# Fitting a nanobody to GL23466

A proline in a loop near the target's C-terminus was the landmark of this site, with helical surface close by. The target was GL23466 from Sophophora, and the binder was a 120-residue nanobody.

Target sequence: MSSTNLDYENISQRREKLPQDVCRLIMQGRQAKGLSQKDLASKICEKPQVIGDYEAGRGIPKDQVLAKIERIIGIKLRGKNRGMPLETMGKKK

Starting nanobody: QLQLVESGGGLVQPGGSLRLSCEASGFTIRNINMAWYRQAPGKQRELVAFINFVDGKFYADSVKGRFTISRDNAKNTVYLQMNSLRPEDTAIYYCAKAENLLQGRLKLYWGKGTPVTVSS

Folding the sequences together gives this model.
């Protein structure tokens, strides 16, 4: 029970396409890093078509792919506070 | 080279309002993560409001509904509108540029701060 969070499981378990806000976060986050779709796909070990599909909202998203994208672009794509950085305090010390 | 200069702080009565400004130089704030933090006496600096690179806005629970972050790209300035101020909002307020690093880390570039005192 303690390891289950309905927010991020709801996206995967409902077998739904990505919301438009998430698709835009992926595209704009990629562009902010100066990465092509091919570049991002390479960095997460996926085919370039995968990034194009995610940015267009095509197909059913996989949580592990979203998690890899998050780490590259530095933005939460799942759950509460989508669009926030993964960290908020940075390297204070 | 990179500078953030906060202004608009001061002394205000509880329930009052202030608008903080943060003028950036050495970079443009368009499509850049920007934030306001604050540090009360004897406490650690804490996030107050965050505006991400696509103008998504996020707030600490203690200020939700009272504070609004915004930016004016033409003036290269970030604002924090503070309404319904309370004594516990007393702090030095810092503007920050937030740079996403690899592996989800965040690097913060700080302004020099502007003091806000909420007191009767």
């Amino acid at each position: 029970m303690s390891s289950t969070n309905l927010d991020y499981e709801n996206i995967s378990q409902r077998r739904e396409k990505l919301p438009q806000d998430v698709c835009r976060l992926i595209m704009q986050g990629r562009q902010a890093k100066g990465l092509s779709q091919k570049d991002l796909a390479s960095k997460i070990c996926e085919k370039p078509q995968v990034i194009g599909d995610y940015e267009a909202g095509r197909g059913i998203p996989k949580d592990q792919v979203l998690a890899k994208i998050e780490r590259i672009i530095g933005i939460k794509l799942r759950g509460k506070n989508r669009g926030m950085p993964l960290e908020t305090m940075g390297k204070k010390k | 080279q990179l500078q953030l200069v906060e202004s608009g702080g001061g002394l205000v009565q509880p329930g009052g309002s202030l608008r903080l400004s943060c003028e950036a130089s050495g970079f443009t704030i368009r499509n850049i993560n920007m934030a306001w933090y604050r540090q009360a006496p004897g406490k650690q600096r804490e996030l107050v409001a965050f505006i991400n690179f696509v103008d998504g806005k996020f707030y600490a629970d203690s200020v939700k509904g009272r504070f609004t972050i915004s930016r004016d790209n033409a003036k290269n300035t970030v604002y924090l509108q503070m309404n319904s101020l309370r004594p516990e909002d007393t702090a030095i307020y810092y503007c920050a540029k937030a740079e996403n690093l690899l592996q989800g880390r965040l690097k913060l570039y700080w302004g020099k701060g502007t003091p806000v005192t909420v007191s009767s």

Every structure and every effect on binding here was predicted computationally, not measured. Numbering runs sequentially along each chain, with no antibody scheme. Each variant was built on the best design so far, which I'll call the reference.

## 1. V54I

Per the model, V54I probably enhanced recognition of the target, and this variant became the reference. In CDR2, Val54 had rested against target Gln28, whereas isoleucine reached Asp21, Arg24 and Leu25 on the same helix. Binder Phe53 also traded target Gly29 for Leu25. Covering more of the helix likely helped.

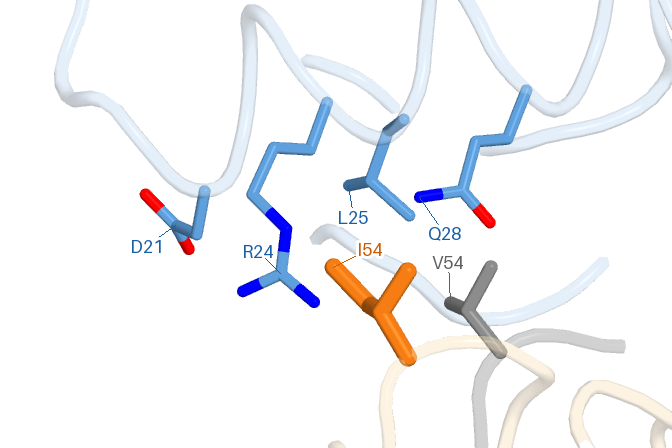
V54I beside target Asp21, Arg24, Leu25 and Gln28, with the old side chain gray, the new one orange and the target's residues blue. Dashes in these pictures mark polar contacts in a single prediction; the description keeps to bonds found in a majority of the models.

## 2. G104T

After G104T, the binder was predicted to hold on more loosely than the reference, so glycine stayed. In CDR3, Gly104 had only grazed target Arg71, Gly74, Leu86 and Glu87. The variant could not be placed reliably, so it is just a guess that the loop needed glycine's small size or flexibility.

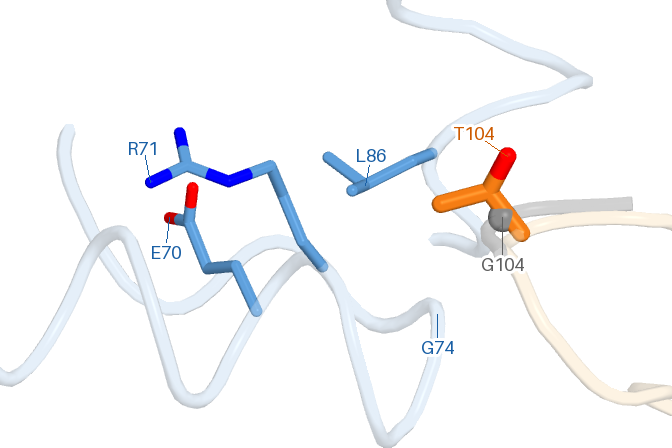
G104T with target Glu70, Arg71, Gly74 and Leu86.

## 3. L106G

In simulations, the L106G variant was predicted to bind far less favorably than the reference and was dropped. Leu106 in CDR3 had lain against target Pro85, Glu87 and Thr88, its backbone hydrogen-bonded to Glu87. No dependable binding geometry emerged with glycine, which presumably removed a nonpolar anchor and loosened the loop.

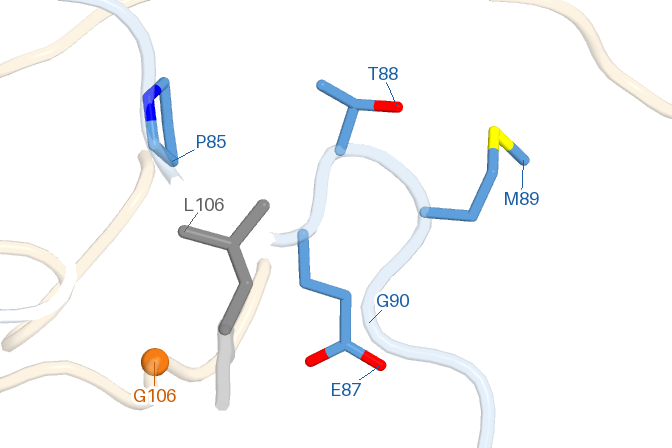
L106G laid onto the earlier design's pose, with target Pro85, Glu87, Thr88, Met89 and Gly90.

## 4. F53L

So here's the deal with F53L: it was predicted to bind better, and it was kept. This CDR2 position retained target Gln28 and Ile75 but let go of Leu25, while binder Gly104 gained a backbone-to-backbone hydrogen bond with target Glu87. Perhaps the smaller side chain let the whole interface settle more comfortably.

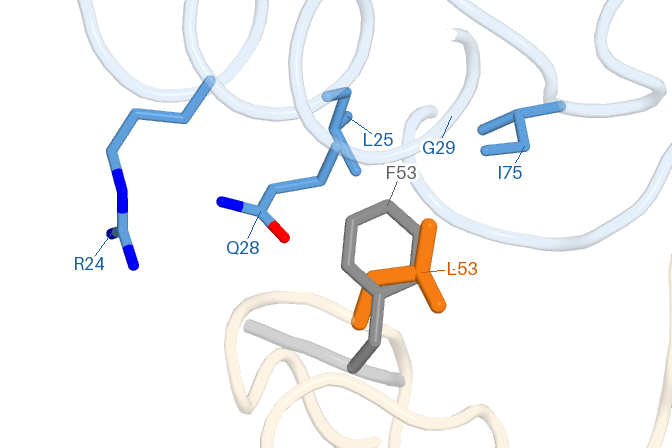
F53L among target Arg24, Leu25, Gln28, Gly29 and Ile75.

## 5. L102I

Predicted binding under L102I was preserved, and the reference stood. Leu102 in CDR3 had brushed target Lys33, Arg71 and Ile72, and isoleucine settled against Ile72. Reshaping a hydrophobic side chain at this lightly engaged position apparently mattered little.

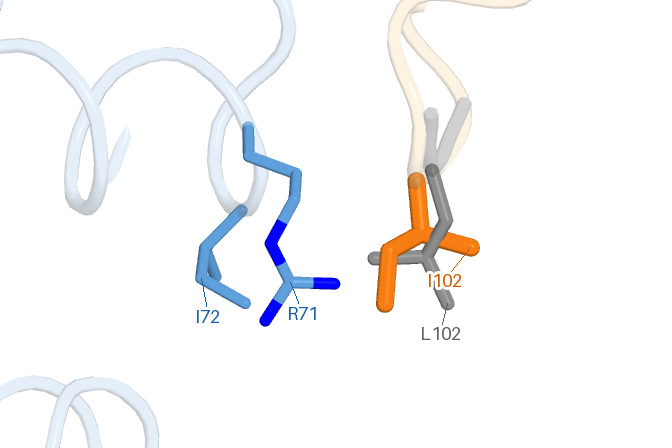
L102I next to target Arg71 and Ile72.

## 6. N100I

The binder carrying N100I was computed to bind more favorably than the reference and replaced it. Asn100 in CDR3 had hydrogen-bonded to the backbone of target Ile73. Isoleucine gave that up, kept the contact with Gly74 and its own backbone's bond to Lys33, and added Ile75 and Pro85. The new nonpolar packing seems to have outweighed the lost bond.

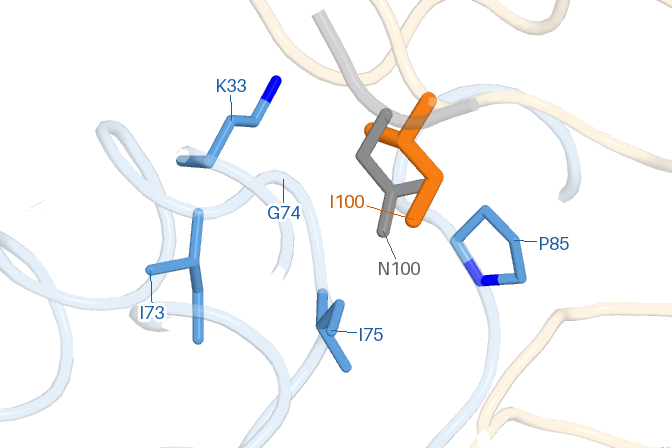
N100I with target Lys33, Ile73, Gly74, Ile75 and Pro85.

## 7. I100P

Per the model, I100P probably impaired recognition, so isoleucine remained. Proline preserved the interactions with target Lys33 and Gly74 but lost Ile75 and Pro85, the very contacts isoleucine had brought. Its ring folds back onto the backbone and likely could not reach them.

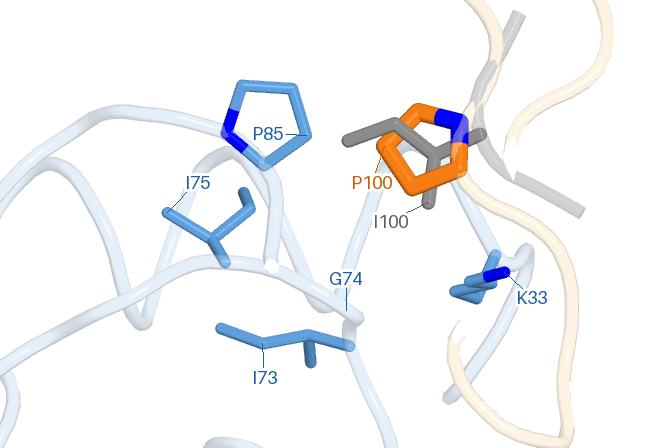
I100P with target Lys33, Ile73, Gly74, Ile75 and Pro85.

## 8. F50H

After F50H, the modelled binder held on about as tightly as the reference, which kept its phenylalanine. Either ring at this CDR2 position lay against target Met84 and Pro85. That suggests a flat ring was enough here, even a more polar one.

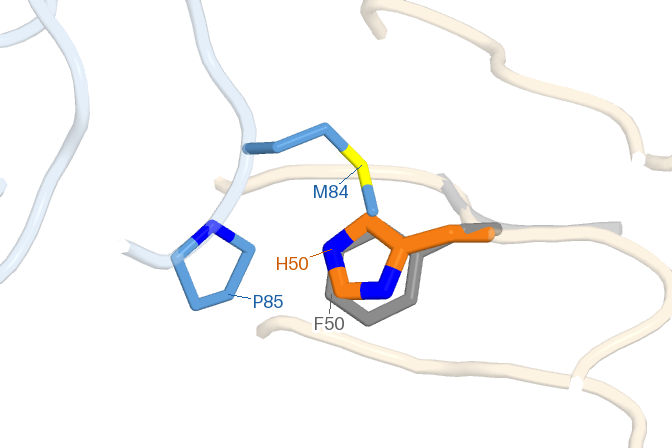
F50H beside target Met84 and Pro85.

## 9. N52T

In simulations, the N52T variant was predicted to bind less favorably than the reference and was set aside. Asn52 in CDR2 had hydrogen-bonded to the backbone of target Gly83, which threonine merely touched. Binder Phe58 also came away from target Arg82 and Gly83. The longer amide side chain probably helped pin this stretch of loop.

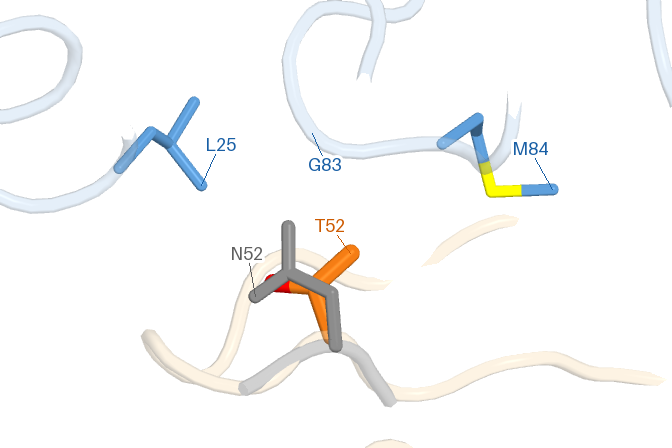
N52T near target Leu25, Gly83 and Met84.

## 10. L106R

Here's the deal with L106R: it was predicted to bind far worse, and leucine stayed. Arginine still touched target Pro85 and formed a salt bridge with Glu87, but the packing and backbone hydrogen bond to that glutamate disappeared. Charged groups are costly to pull out of water, and the new pair apparently could not replace leucine's fit.

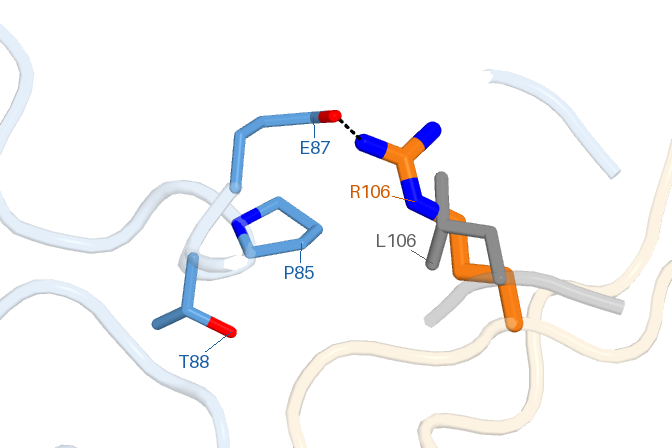
L106R with target Pro85, Glu87 and Thr88.

## 11. I54K

Predicted binding under I54K was severely impaired, and the mutation was discarded. Ile54 had spanned target Asp21, Arg24, Leu25 and Gln28, but lysine kept only Gln28. The binder shifted: its Phe50 lost target Met84, while its Tyr37, Leu47 and Leu102 met target Met89, Thr88 and Lys33, respectively. A positive charge near Arg24 and the nonpolar Leu25 was plausibly unwelcome.

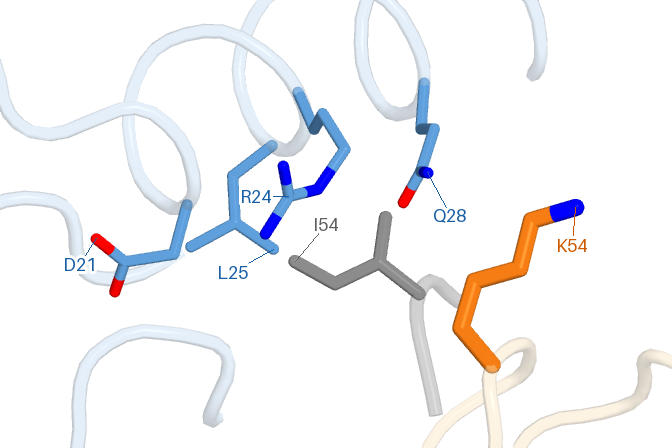
I54K beside target Asp21, Arg24, Leu25 and Gln28.

## 12. G56Q

The G56Q variant was computed to bind more favorably and became the reference. Gly56 in CDR2 had made no lasting contact, whereas glutamine reached target Asp21 with a hydrogen bond. The benefit likely came from adding a polar partner without sacrificing other contacts.

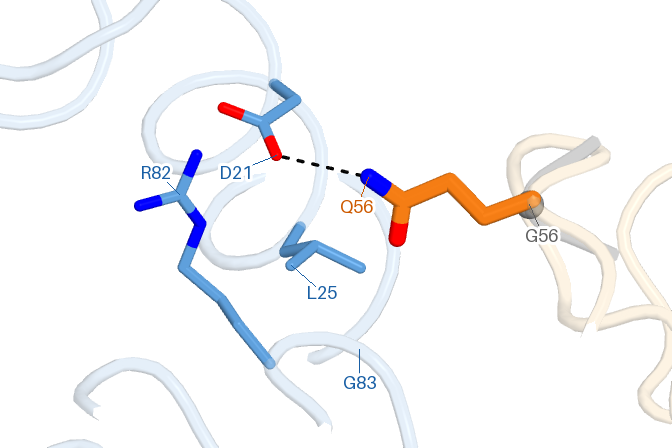
G56Q with target Asp21, Leu25, Arg82 and Gly83.

## 13. A98V

Per the model, A98V probably enhanced recognition, and it was carried forward. Ala98 in CDR3 had lacked a steady partner, but valine met target Met89. In the binder's framework, Tyr37 gained a hydrogen bond to Met89's backbone and contact with target Lys92, and Gln44 reached Lys91. Binder Phe58 lost target Arg82, and Ile100 lost Ile75. A better modelled hold on the target's tail seems to have more than compensated.

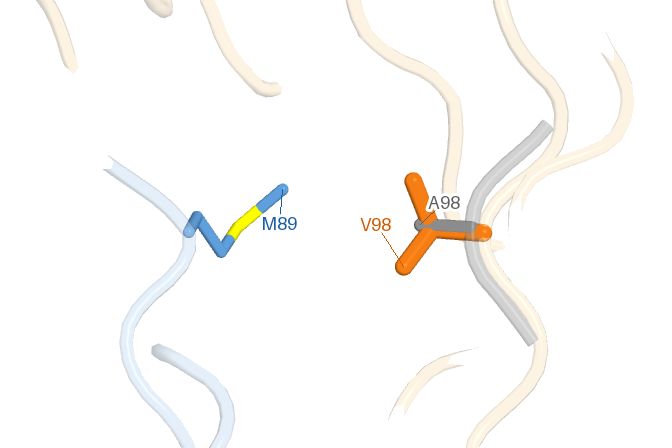
A98V next to target Met89.

## 14. I54V

After I54V, a return to the starting residue, the binder was predicted to hold on about as tightly as the reference, so isoleucine stayed. Valine now touched target Arg24, Leu25 and Gln28, with a backbone hydrogen bond to Arg24, though it missed Asp21. Binder Ile100 regained target Ile75, and Arg105 lost Glu87. Valine covered more helix here than in the starting design, which may explain why isoleucine's advantage had faded.

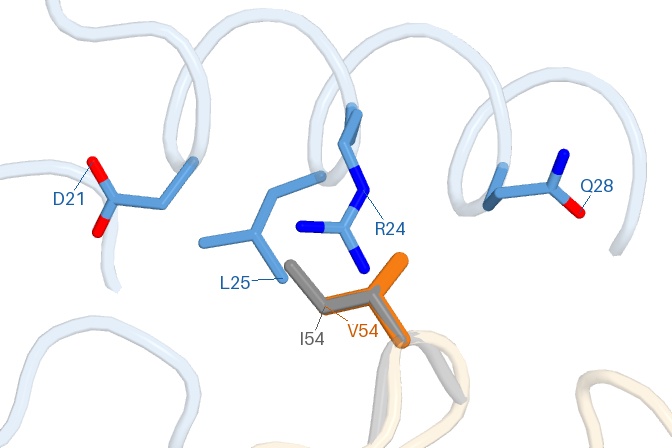
I54V beside target Asp21, Arg24, Leu25 and Gln28.

## 15. I100P

In simulations, the I100P variant of this newer reference was predicted to bind less favorably and was dropped. Proline again kept target Lys33 and Gly74 but lost Pro85. The tail contacts that binder Tyr37 and Gln44 had gained with A98V vanished too, hinting that a stiffened CDR3 altered how the framework sat.

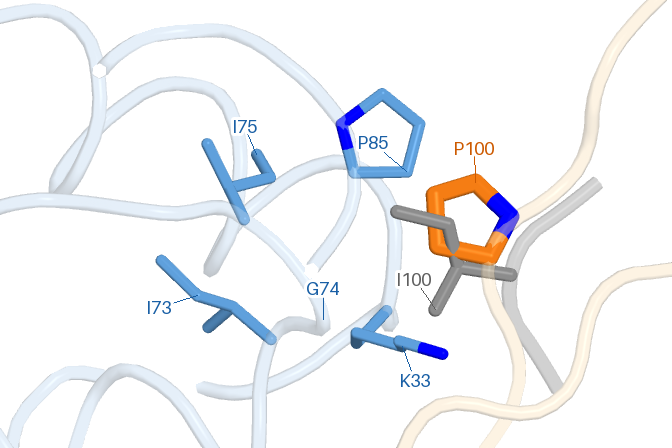
I100P with target Lys33, Ile73, Gly74, Ile75 and Pro85.

## 16. Q56K

So here's the deal with Q56K: its predicted binding was about the same, and glutamine remained. Lysine formed a salt bridge with target Asp21 and a hydrogen bond to the backbone of Arg82, while binder Ile100 regained target Ile75. But lysine also sat near Arg82's positive charge, which may have cancelled those gains.

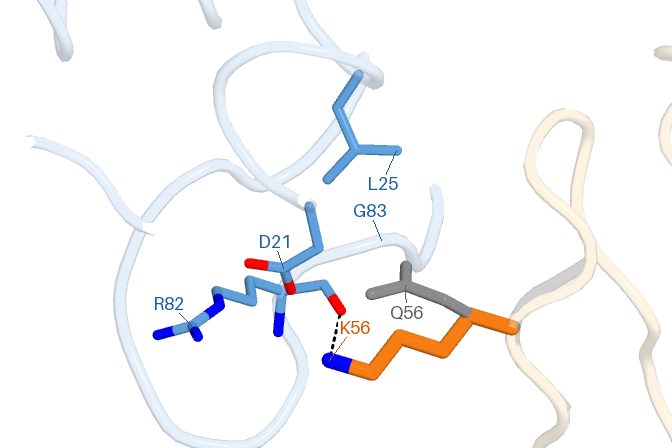
Q56K with target Asp21, Leu25, Arg82 and Gly83.

## What this target wants from a binder

The best design overall carried F53L+V54I+G56Q+A98V+N100I. It was predicted to bind far better than the start, with a confidently modelled interface.

Final sequence: QLQLVESGGGLVQPGGSLRLSCEASGFTIRNINMAWYRQAPGKQRELVAFINLIDQKFYADSVKGRFTISRDNAKNTVYLQMNSLRPEDTAIYYCAKVEILLQGRLKLYWGKGTPVTVSS

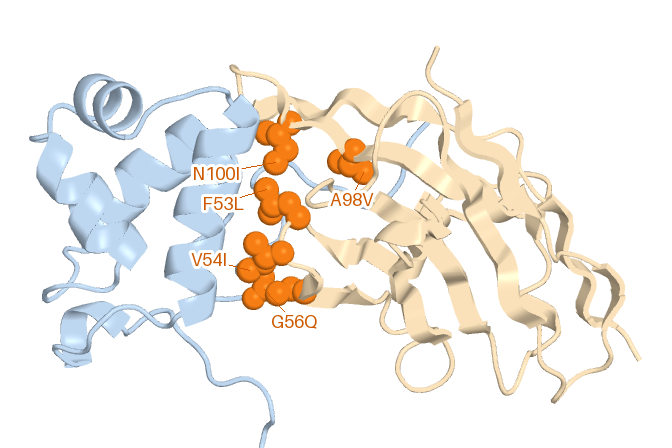
The whole final complex, with the target pale blue, the binder pale orange and the side chains that differ from the start as orange spheres.

The predictions favored aliphatic side chains from CDR3 on the target's C-terminal loop: Leu106 on Pro85, Glu87 and Met89, Ile100 on Pro85, and Val98 on Met89, with the framework holding the tail. In CDR2, they favored Leu53 against target Gln28 and Ile75, and a branched hydrophobic residue at 54 along the helix, where valine matched isoleucine once the other mutations were present. Phenylalanine and histidine served equally at binder position 50.

Polar side chains were favored where they had a specific partner: binder Asn52 for the backbone of target Gly83, and glutamine or lysine at 56 for target Asp21.

The predictions argued most strongly against lysine at binder position 54 and arginine or glycine at 106, and also against proline at 100 and threonine at 52 or 104. Neither new salt bridge improved predicted binding, so on this surface the predictions favored securing nonpolar fit and well-placed hydrogen bonds before adding charge.